The target is an acyl-CoA thioester hydrolase from Aquamicrobium. Its binding site centres on a β-strand that a binder can pair with, backbone to backbone, bordered by loops and nearby helices.

Target sequence: MEKRSATFHAPPEAHDPAGSWPKPGGMVFCHRLRVRFSEVDAQKVVFFGNYFTYFDVALTEFSRAHGIRSLLPQDHEFHVVHASTDYVRPIRHDEEIDVAIQPERVGTSSITFRTVISGSSRQDVRARGLIVWVLTDQSSGRGAPLPQPIRQALPASHPAPEQSSEGAGREVRT

The starting design is a 63-residue minibinder: MTEFEIAKKIAKIAKKKNATLYINSDDTWTFYPTDEDGNEIEEGEFKLPKKDGEEFIKEEEEK

This is the structural model for those sequences.
């Protein structure tokens, strides 16, 4: 029931004009892992919640590679205050996936990471997400400023302080 | 130089070359050149073992 000239089968977000991944001149950390049987659900694909475990694993490896813990003041820890993802294509048992993260924004006490999971090539995108860390003084429970060495290791790849709506020409739904 | 300082200089070189720096968990870096629209230019991909980082920095700084 078709007859058509051109058929576009790839999602339009493969090209993101408002925020291309990754930004030139930035750093992206990439951790490769193999999907284990226990991570898939009854439909033989990775359970949607385990994508956040993959993000956490990549962030843990990032912290290890950069010695982040040794750069923190005593009794300070990062806490996740936001985690979101868009699911592009399913991931199956025994695939090798690349879990890539890039600091998008570095605030006073926070770091916003953009994340992308890809399969057999960088064009084989499986998920795109955001994770926000806040450095917290465990003794007070309050947010704390990022130490300078961490700030120097994490140049912001996106300078805008707040989310821009200008490219959308957005109508307000109310 | 510390590992952190080497990585920072490598990142500056990548920025100067208009390339994204991938820091891979297999102890390599990958330089991915991009066009003005942010699309990766695969033919310009260049992979560098971390152990070669200081030598690469010297070569780039000497130009």
């Amino acid at each position: 029931m078709e007859k058509r000239s051109a058929t576009f089968h790839a999602p339009p977000e493969a090209h993101d004009p408002a925020g291309s991944w990754p930004k030139p001149g930035g750093m992206v950390f990439c951790h490769r892992l193999r999907v284990r049987f226990s991570e898939v659900d009854a439909q033989k694909v990775v359970f949607f919640g385990n994508y956040f475990t993959y993000f956490d694993v990549a962030l843990t490896e990032f912290s290890r590679a950069h010695g982040i813990r040794s750069l923190l003041p005593q009794d300070h820890e990062f806490h996740v205050v936001h985690a979101s993802t868009d699911y592009v294509r399913p991931i199956r048992h025994d695939e090798e996936i690349d879990v890539a993260i890039q600091p998008e924004r570095v605030g006073t006490s926070s770091i916003t990471f953009r994340t992308v999971i890809s399969g057999s090539s960088r064009q084989d995108v499986r998920a795109r997400g955001l994770i926000v860390w806040v450095l917290t003084d465990q003794s007070s429970g309050r947010g704390a400023p990022l130490p300078q060495p961490i700030r120097q290791a994490l140049p912001a790849s996106h300078p805008a302080p707040e989310q821009s709506s200008e490219g959308a020409g957005r109508e307000v739904r109310t | 130089m510390t590992e952190f300082e080497i990585a920072k200089k490598i990142a500056k070189i990548a920025k100067k070359k208009n390339a994204t720096l991938y820091i891979n968990s297999d102890d390599t870096w990958t330089f991915y050149p991009t066009d003005e629209d942010g699309n990766e230019i695969e033919e310009g991909e260049f992979k560098l073992p971390k152990k070669d980082g200081e030598e690469f920095i010297k070569e780039e700084e000497e130009k």

None of these binders has been made or tested, so all structures and outcomes are computed predictions.

In the starting model, binder residues L21, I23 and S25 form backbone hydrogen bonds along target G26, V28 and C30. The binder's first helix lies over target M27, while its Y22 and Y32 meet target R122. Each step mutates the reference, meaning the best design so far. Below, residues belong to the binder unless marked as the target's.

The first step combines K15->R, D37->T and E42->L. K15 rests on target G25, D37 has no stable contact, and E42 grazes target Q123. The resulting binder is predicted to grip about as firmly as the reference, which stays. R15 keeps the lysine's contact and L42 lies against target R122 and Q123, so added contact need not bring a gain.

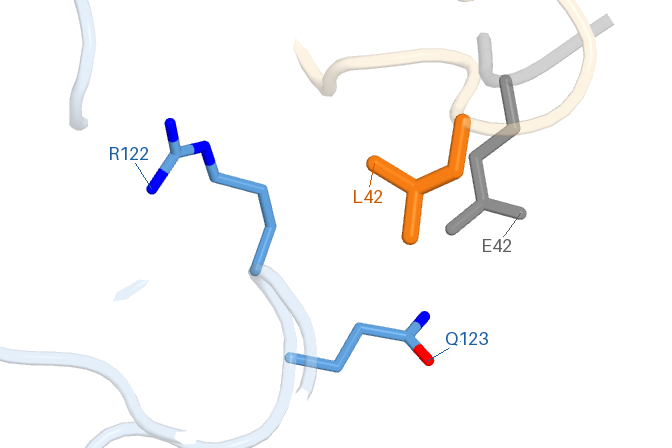
E42->L beside target R122 and Q123, with the old side chain gray, the new one orange and target residues blue. In every panel, a dashed line is a polar contact in that particular model; the text follows the consensus of the predictions, so the two can differ.

Next come E3->D, away from the interface, and Y32->W, whose tyrosine leans on target R122. Predicted binding remains comparable, and neither is kept. W32 still meets that arginine, now joined by E40, suggesting that one aromatic ring can stand in for another.

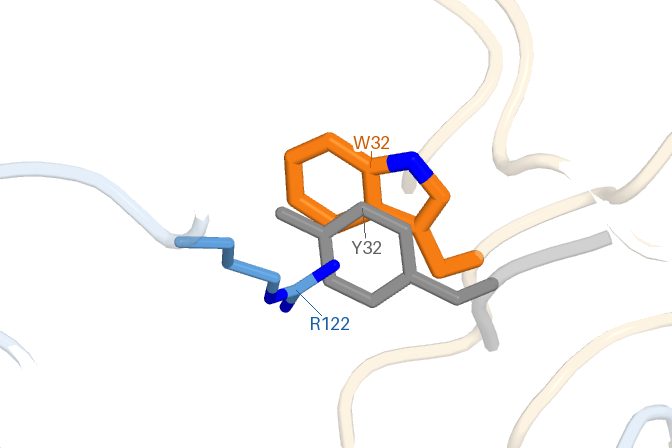
Y32->W beside target R122.

F4->I, L21->P and S25->K alter residues touching, respectively, target Q152 and A153, target G26 through V28, and target F29 through H31. Computed affinity goes down sharply, and no reliable pose emerges. Proline lacks the amide hydrogen used in strand pairing, making it a plausible culprit, though the three effects cannot be separated.

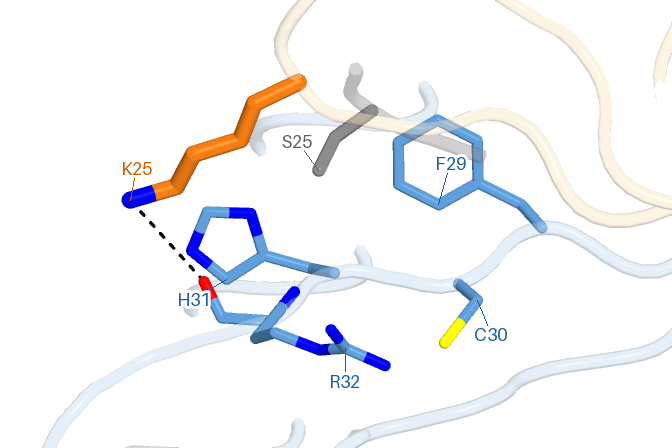
S25->K beside target F29, C30, H31 and R32.

E42->Q removes the charge from a residue brushing target Q123. The modelled grip is about as firm, so the reference stands. Q42 hydrogen-bonds to that glutamine, but such a bond may merely replace one with water.

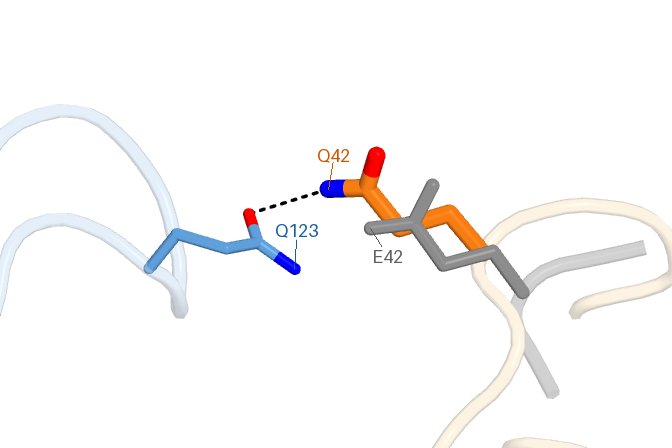
E42->Q beside target Q123.

Y22->K and Y32->N replace both rings against target R122, with Y22 also covering target V28. Predicted binding deteriorates greatly, leaving no trustworthy pose. Lost aromatic packing and a positive charge near the arginine could both contribute.

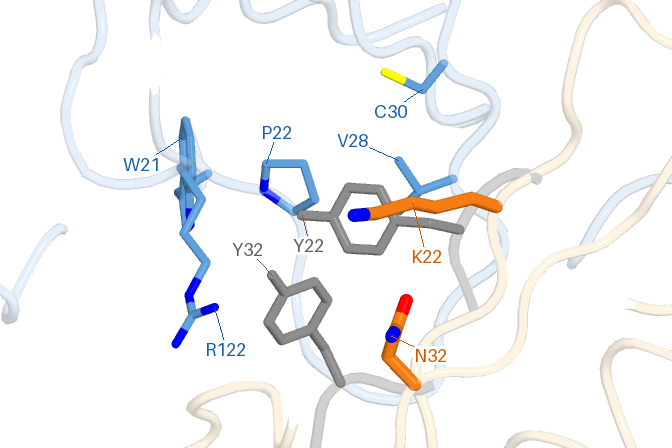
Y22->K and Y32->N near target V28 and R122.

Y32->F, D37->E and E42->A change the ring on target R122, a noncontacting loop residue and the light touch on target Q123. Expected affinity holds steady, and the starting design remains the reference. F32 keeps its packing while A42 loses contact, so the tyrosine hydroxyl and the original glutamate seem dispensable.

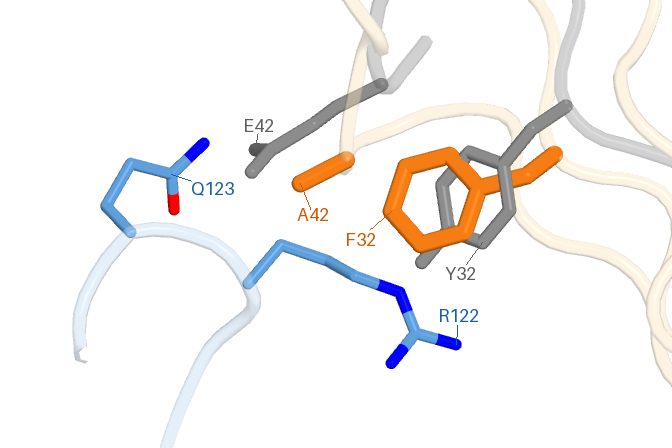
Y32->F and E42->A beside target R122 and Q123.

A11->N changes a small helix residue resting on target M27. This yields a binder predicted to grip far more firmly, and it becomes the reference. N11 keeps the methionine contact and adds a hydrogen bond to the backbone of target G25. A lone mutation allows clear credit, and the likely explanation is that its short amide reaches a backbone group that alanine's methyl cannot bond with.

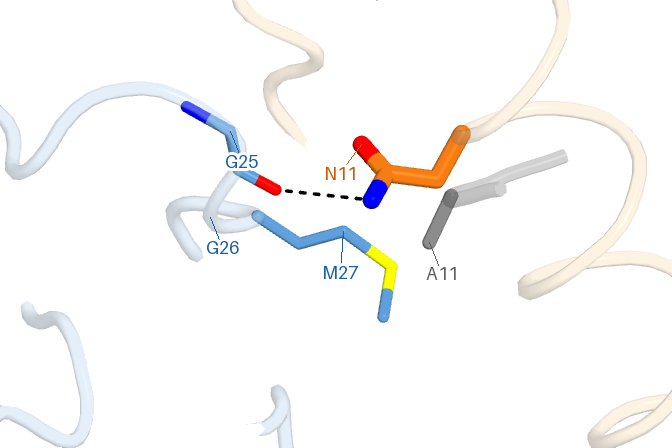
A11->N beside target G25, G26 and M27.

Y22->D and E40->W replace the ring on target V28 and R122 and a loop residue against target P22. Modelled binding deteriorates severely, with no dependable pose. Aspartate might attract arginine, but it cannot cover valine as a ring does. The bulky tryptophan may also interfere.

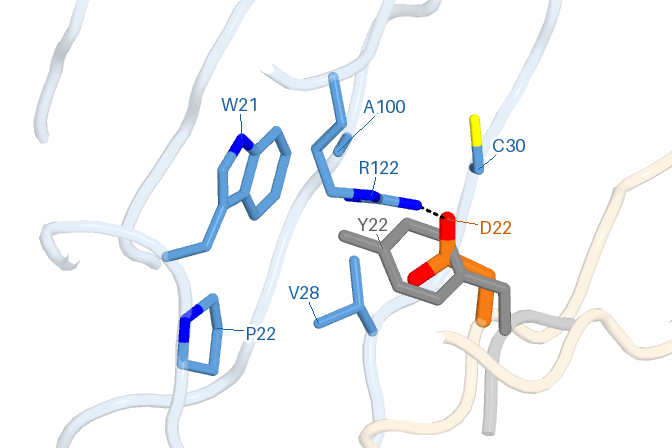
Y22->D among target P22, V28, C30 and R122.

F4->V shrinks the side chain on target Q152 and A153, while K50->N alters one grazing target A65. Predicted affinity holds steady, and neither is retained. Both positions lose their contacts, which suggests that these contribute little.

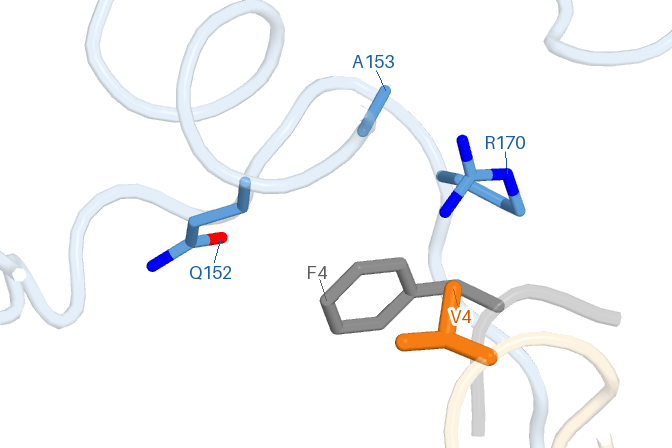
F4->V near target Q152 and A153.

The following step joins E3->K, F4->L and L21->R. E3 skims target A65, F4 meets target Q152 and A153, and L21 covers target M27 while pairing with target V28. The computed grip is far less firm, and the binder cannot be placed with confidence. Putting a charge against the nonpolar methionine is one likely cost.

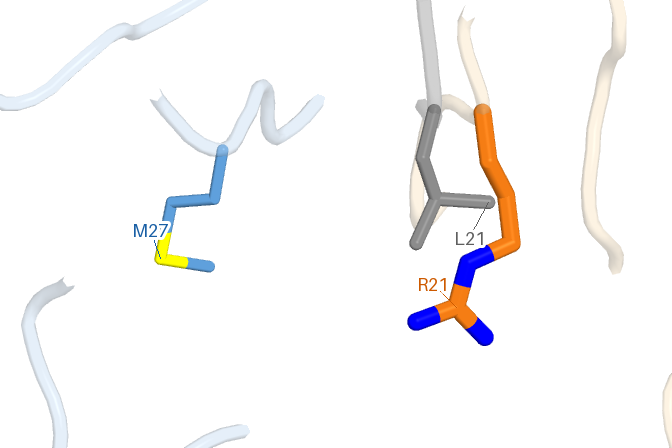
L21->R beside target M27.

F4->L is now tried with I23->V and N39->K. F4 touches target Q152 and A153, I23 sits on target M27 and F29, and N39 has no lasting contact. Predicted binding improves, and all three enter the reference. V23 preserves the packing and backbone bonds, L4 only grazes target Q152, and K39 stays clear. These contacts do not explain the gain.

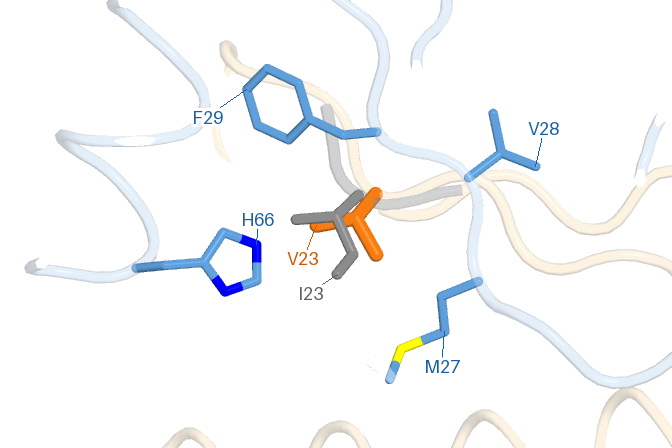
I23->V beside target M27, V28 and F29.

E3->D and K8->S change residues without stable contacts, and N24->A changes one brushing target C30. Modelled affinity holds steady, leaving the reference in place. D3 reaches target H66, S8 meets target A153, L4 touches target H66, L71 and I150, and A24 skims target F29 and C30. Losses elsewhere, including V23 against target M27, may offset these additions.

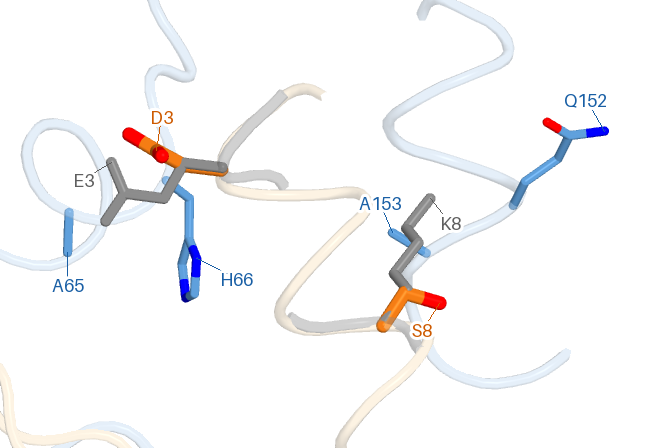
K8->S and E3->D near target H66 and A153, with the old binder laid onto the new pose.

N11->F, Y32->R and E42->N replace residues that, in this reference, hydrogen-bond to target G25, S121 in the case of E42, and target R122 in the case of Y32. The binder is expected to grip far less firmly. F11 lies on target G26 and M27 without the hydrogen bond, R32 puts positive charge beside target R122, and N42 only skims target Q123. Lost bonds and repulsion probably combine.

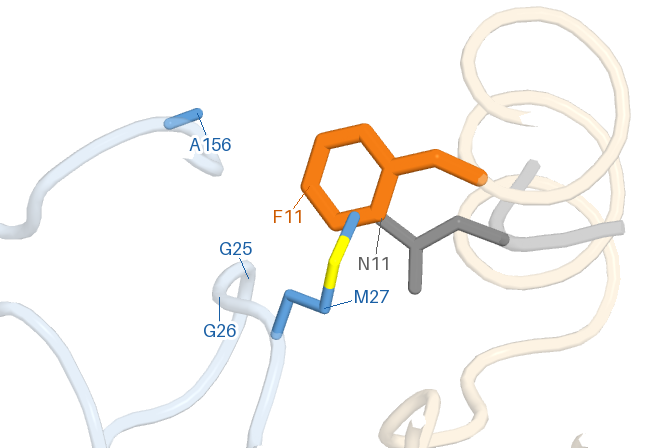
N11->F beside target G25, G26 and M27.

T20->I and L21->Y enlarge strand residues resting on target P22 and M27, respectively. Computed binding deteriorates greatly. I20 spreads across target P22, K23 and P24, and Y21 and A19 gain backbone bonds to target G26 and G25. However, N11 loses both its hydrogen bond and its packing, so the extra bulk may displace something more valuable than it adds.

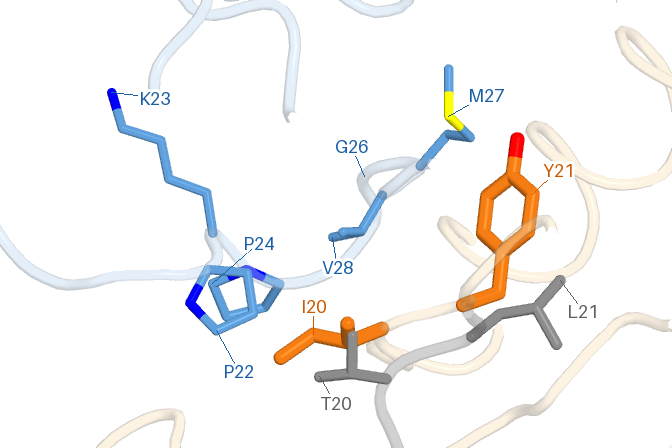
T20->I and L21->Y along target P22, K23, P24, G26, M27 and V28.

E3->D, at a noncontacting position, is paired with Y32->A, which removes a ring that lies against and hydrogen-bonds to target R122. Predicted affinity goes up, making this the reference. D3 remains free and A32 scarcely reaches the arginine, but E45 now forms a salt bridge with it. Removing the ring plausibly lets the glutamate in, although neither mutation is tested alone.

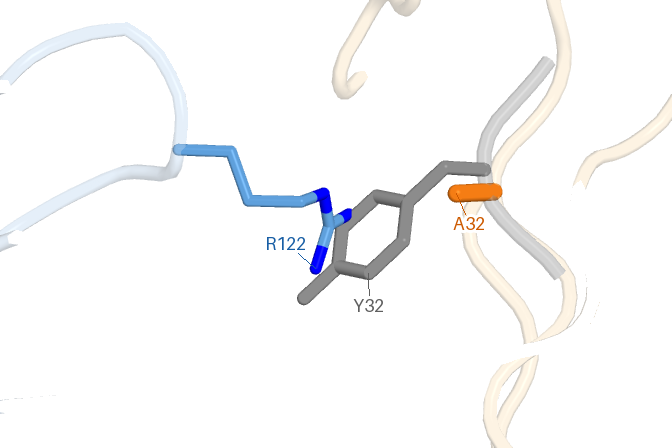
Y32->A beside target R122.

K8->F, T30->E and E42->F follow. K8 has no stable contact, T30 grazes target R122, and E42 brushes target S121 and Q123. The modelled grip is less firm, so they are dropped. F8 meets target A153, E30 forms a salt bridge with target R122, and F42 rests on target Q123. Nothing in these contacts accounts for the decline.

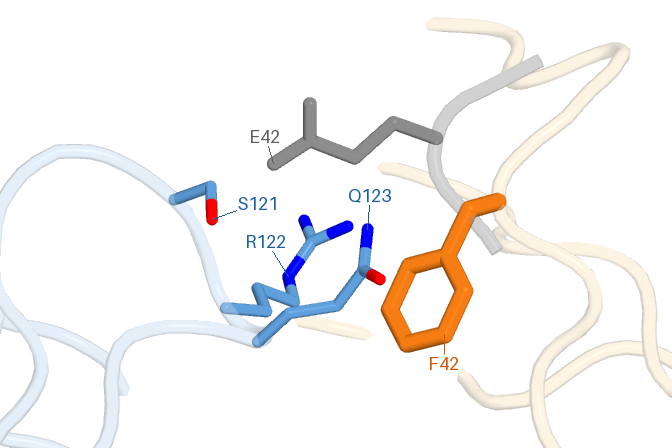
E42->F beside target S121, R122 and Q123.

V23->I restores the larger residue on target M27 and F29, while N24->D adds charge where asparagine grazes target C30. Predicted binding deteriorates sharply. Both positions keep their contacts, but the binder shifts, bringing L4 onto target H66 and A7 onto target M27. The added bulk, the charge or both may disturb how the strand sits.

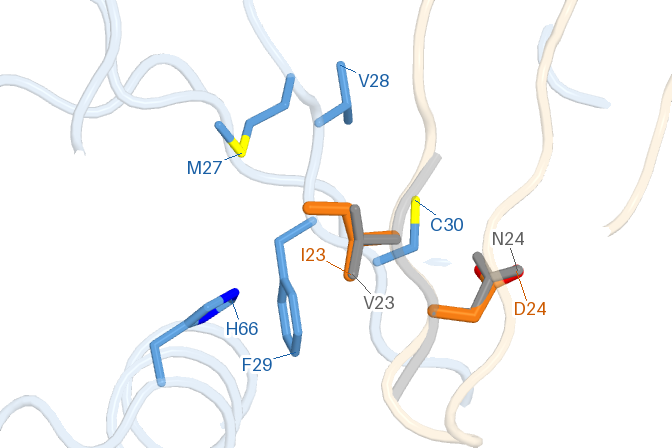
V23->I and N24->D beside target M27, F29 and C30.

N11->S and E45->Y alter the residues bonded to the backbone of target G25 and to target R122. Expected affinity goes down steeply. S11 only brushes target M27, and Y45 hardly reaches the arginine. Serine is probably too short for the hydrogen bond, and neutral tyrosine cannot form a salt bridge.

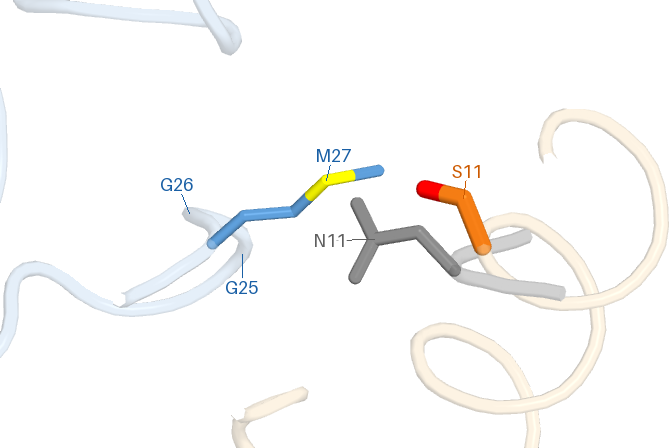
N11->S beside target G25, G26 and M27.

N24->A, this time alone, trims the residue skimming target C30. It yields a binder predicted to grip less firmly than the reference. A24 lightly touches target F29 and C30, A7 and Y22 gain contacts, and T20 leaves target P22. The cause is unclear, and since an earlier combination tolerates this mutation, its cost seems to depend on context.

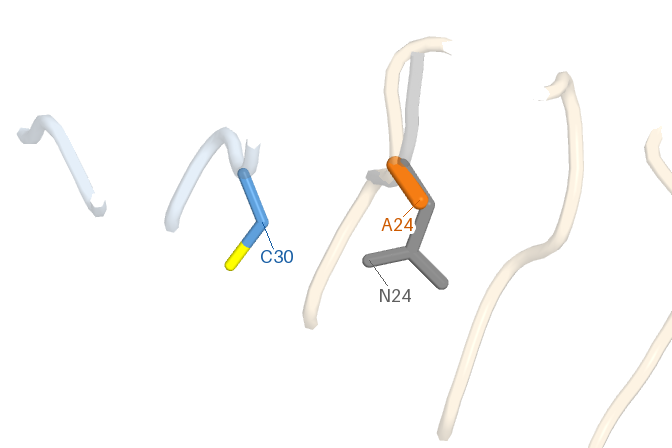
N24->A beside target C30.

The best design carries E3->D, F4->L, A11->N, I23->V, Y32->A and N39->K. Its interface is modelled with confidence, and its predicted binding is far better than at the start.

Final sequence: MTDLEIAKKINKIAKKKNATLYVNSDDTWTFAPTDEDGKEIEEGEFKLPKKDGEEFIKEEEEK

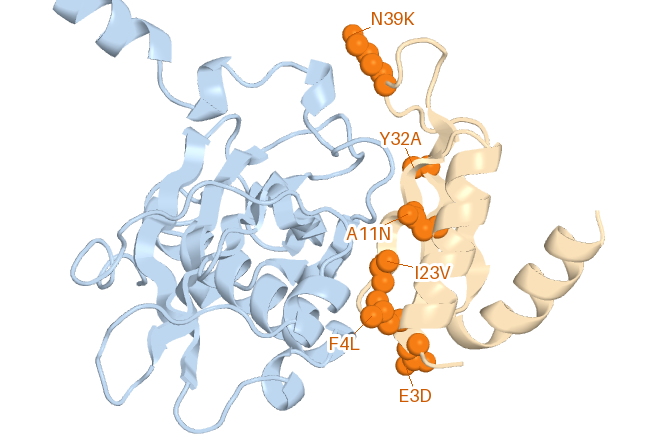
The whole final complex, with the target pale blue, the binder pale orange and side chains that differ from the start as orange spheres.

The predictions favor a binder whose residues 21, 23 and 25 pair with the backbone of target V28 and C30. Modest nonpolar side chains, L21 and V23, cover target M27 and F29, an aromatic Y22 spans target V28 and R122, and S25 hydrogen-bonds to target H31. The clearest single preference is asparagine at 11, reaching the backbone of target G25. Target R122 appears best served by glutamate at 45 with alanine at 32.

The changes to avoid, judging from combined mutations, are proline, charge or extra bulk at 21, charge at 22 or 24, positive charge beside target R122, and anything that dislodges N11. Extra contacts from positions 3, 8 and 42 bring no predicted benefit in the variants tried.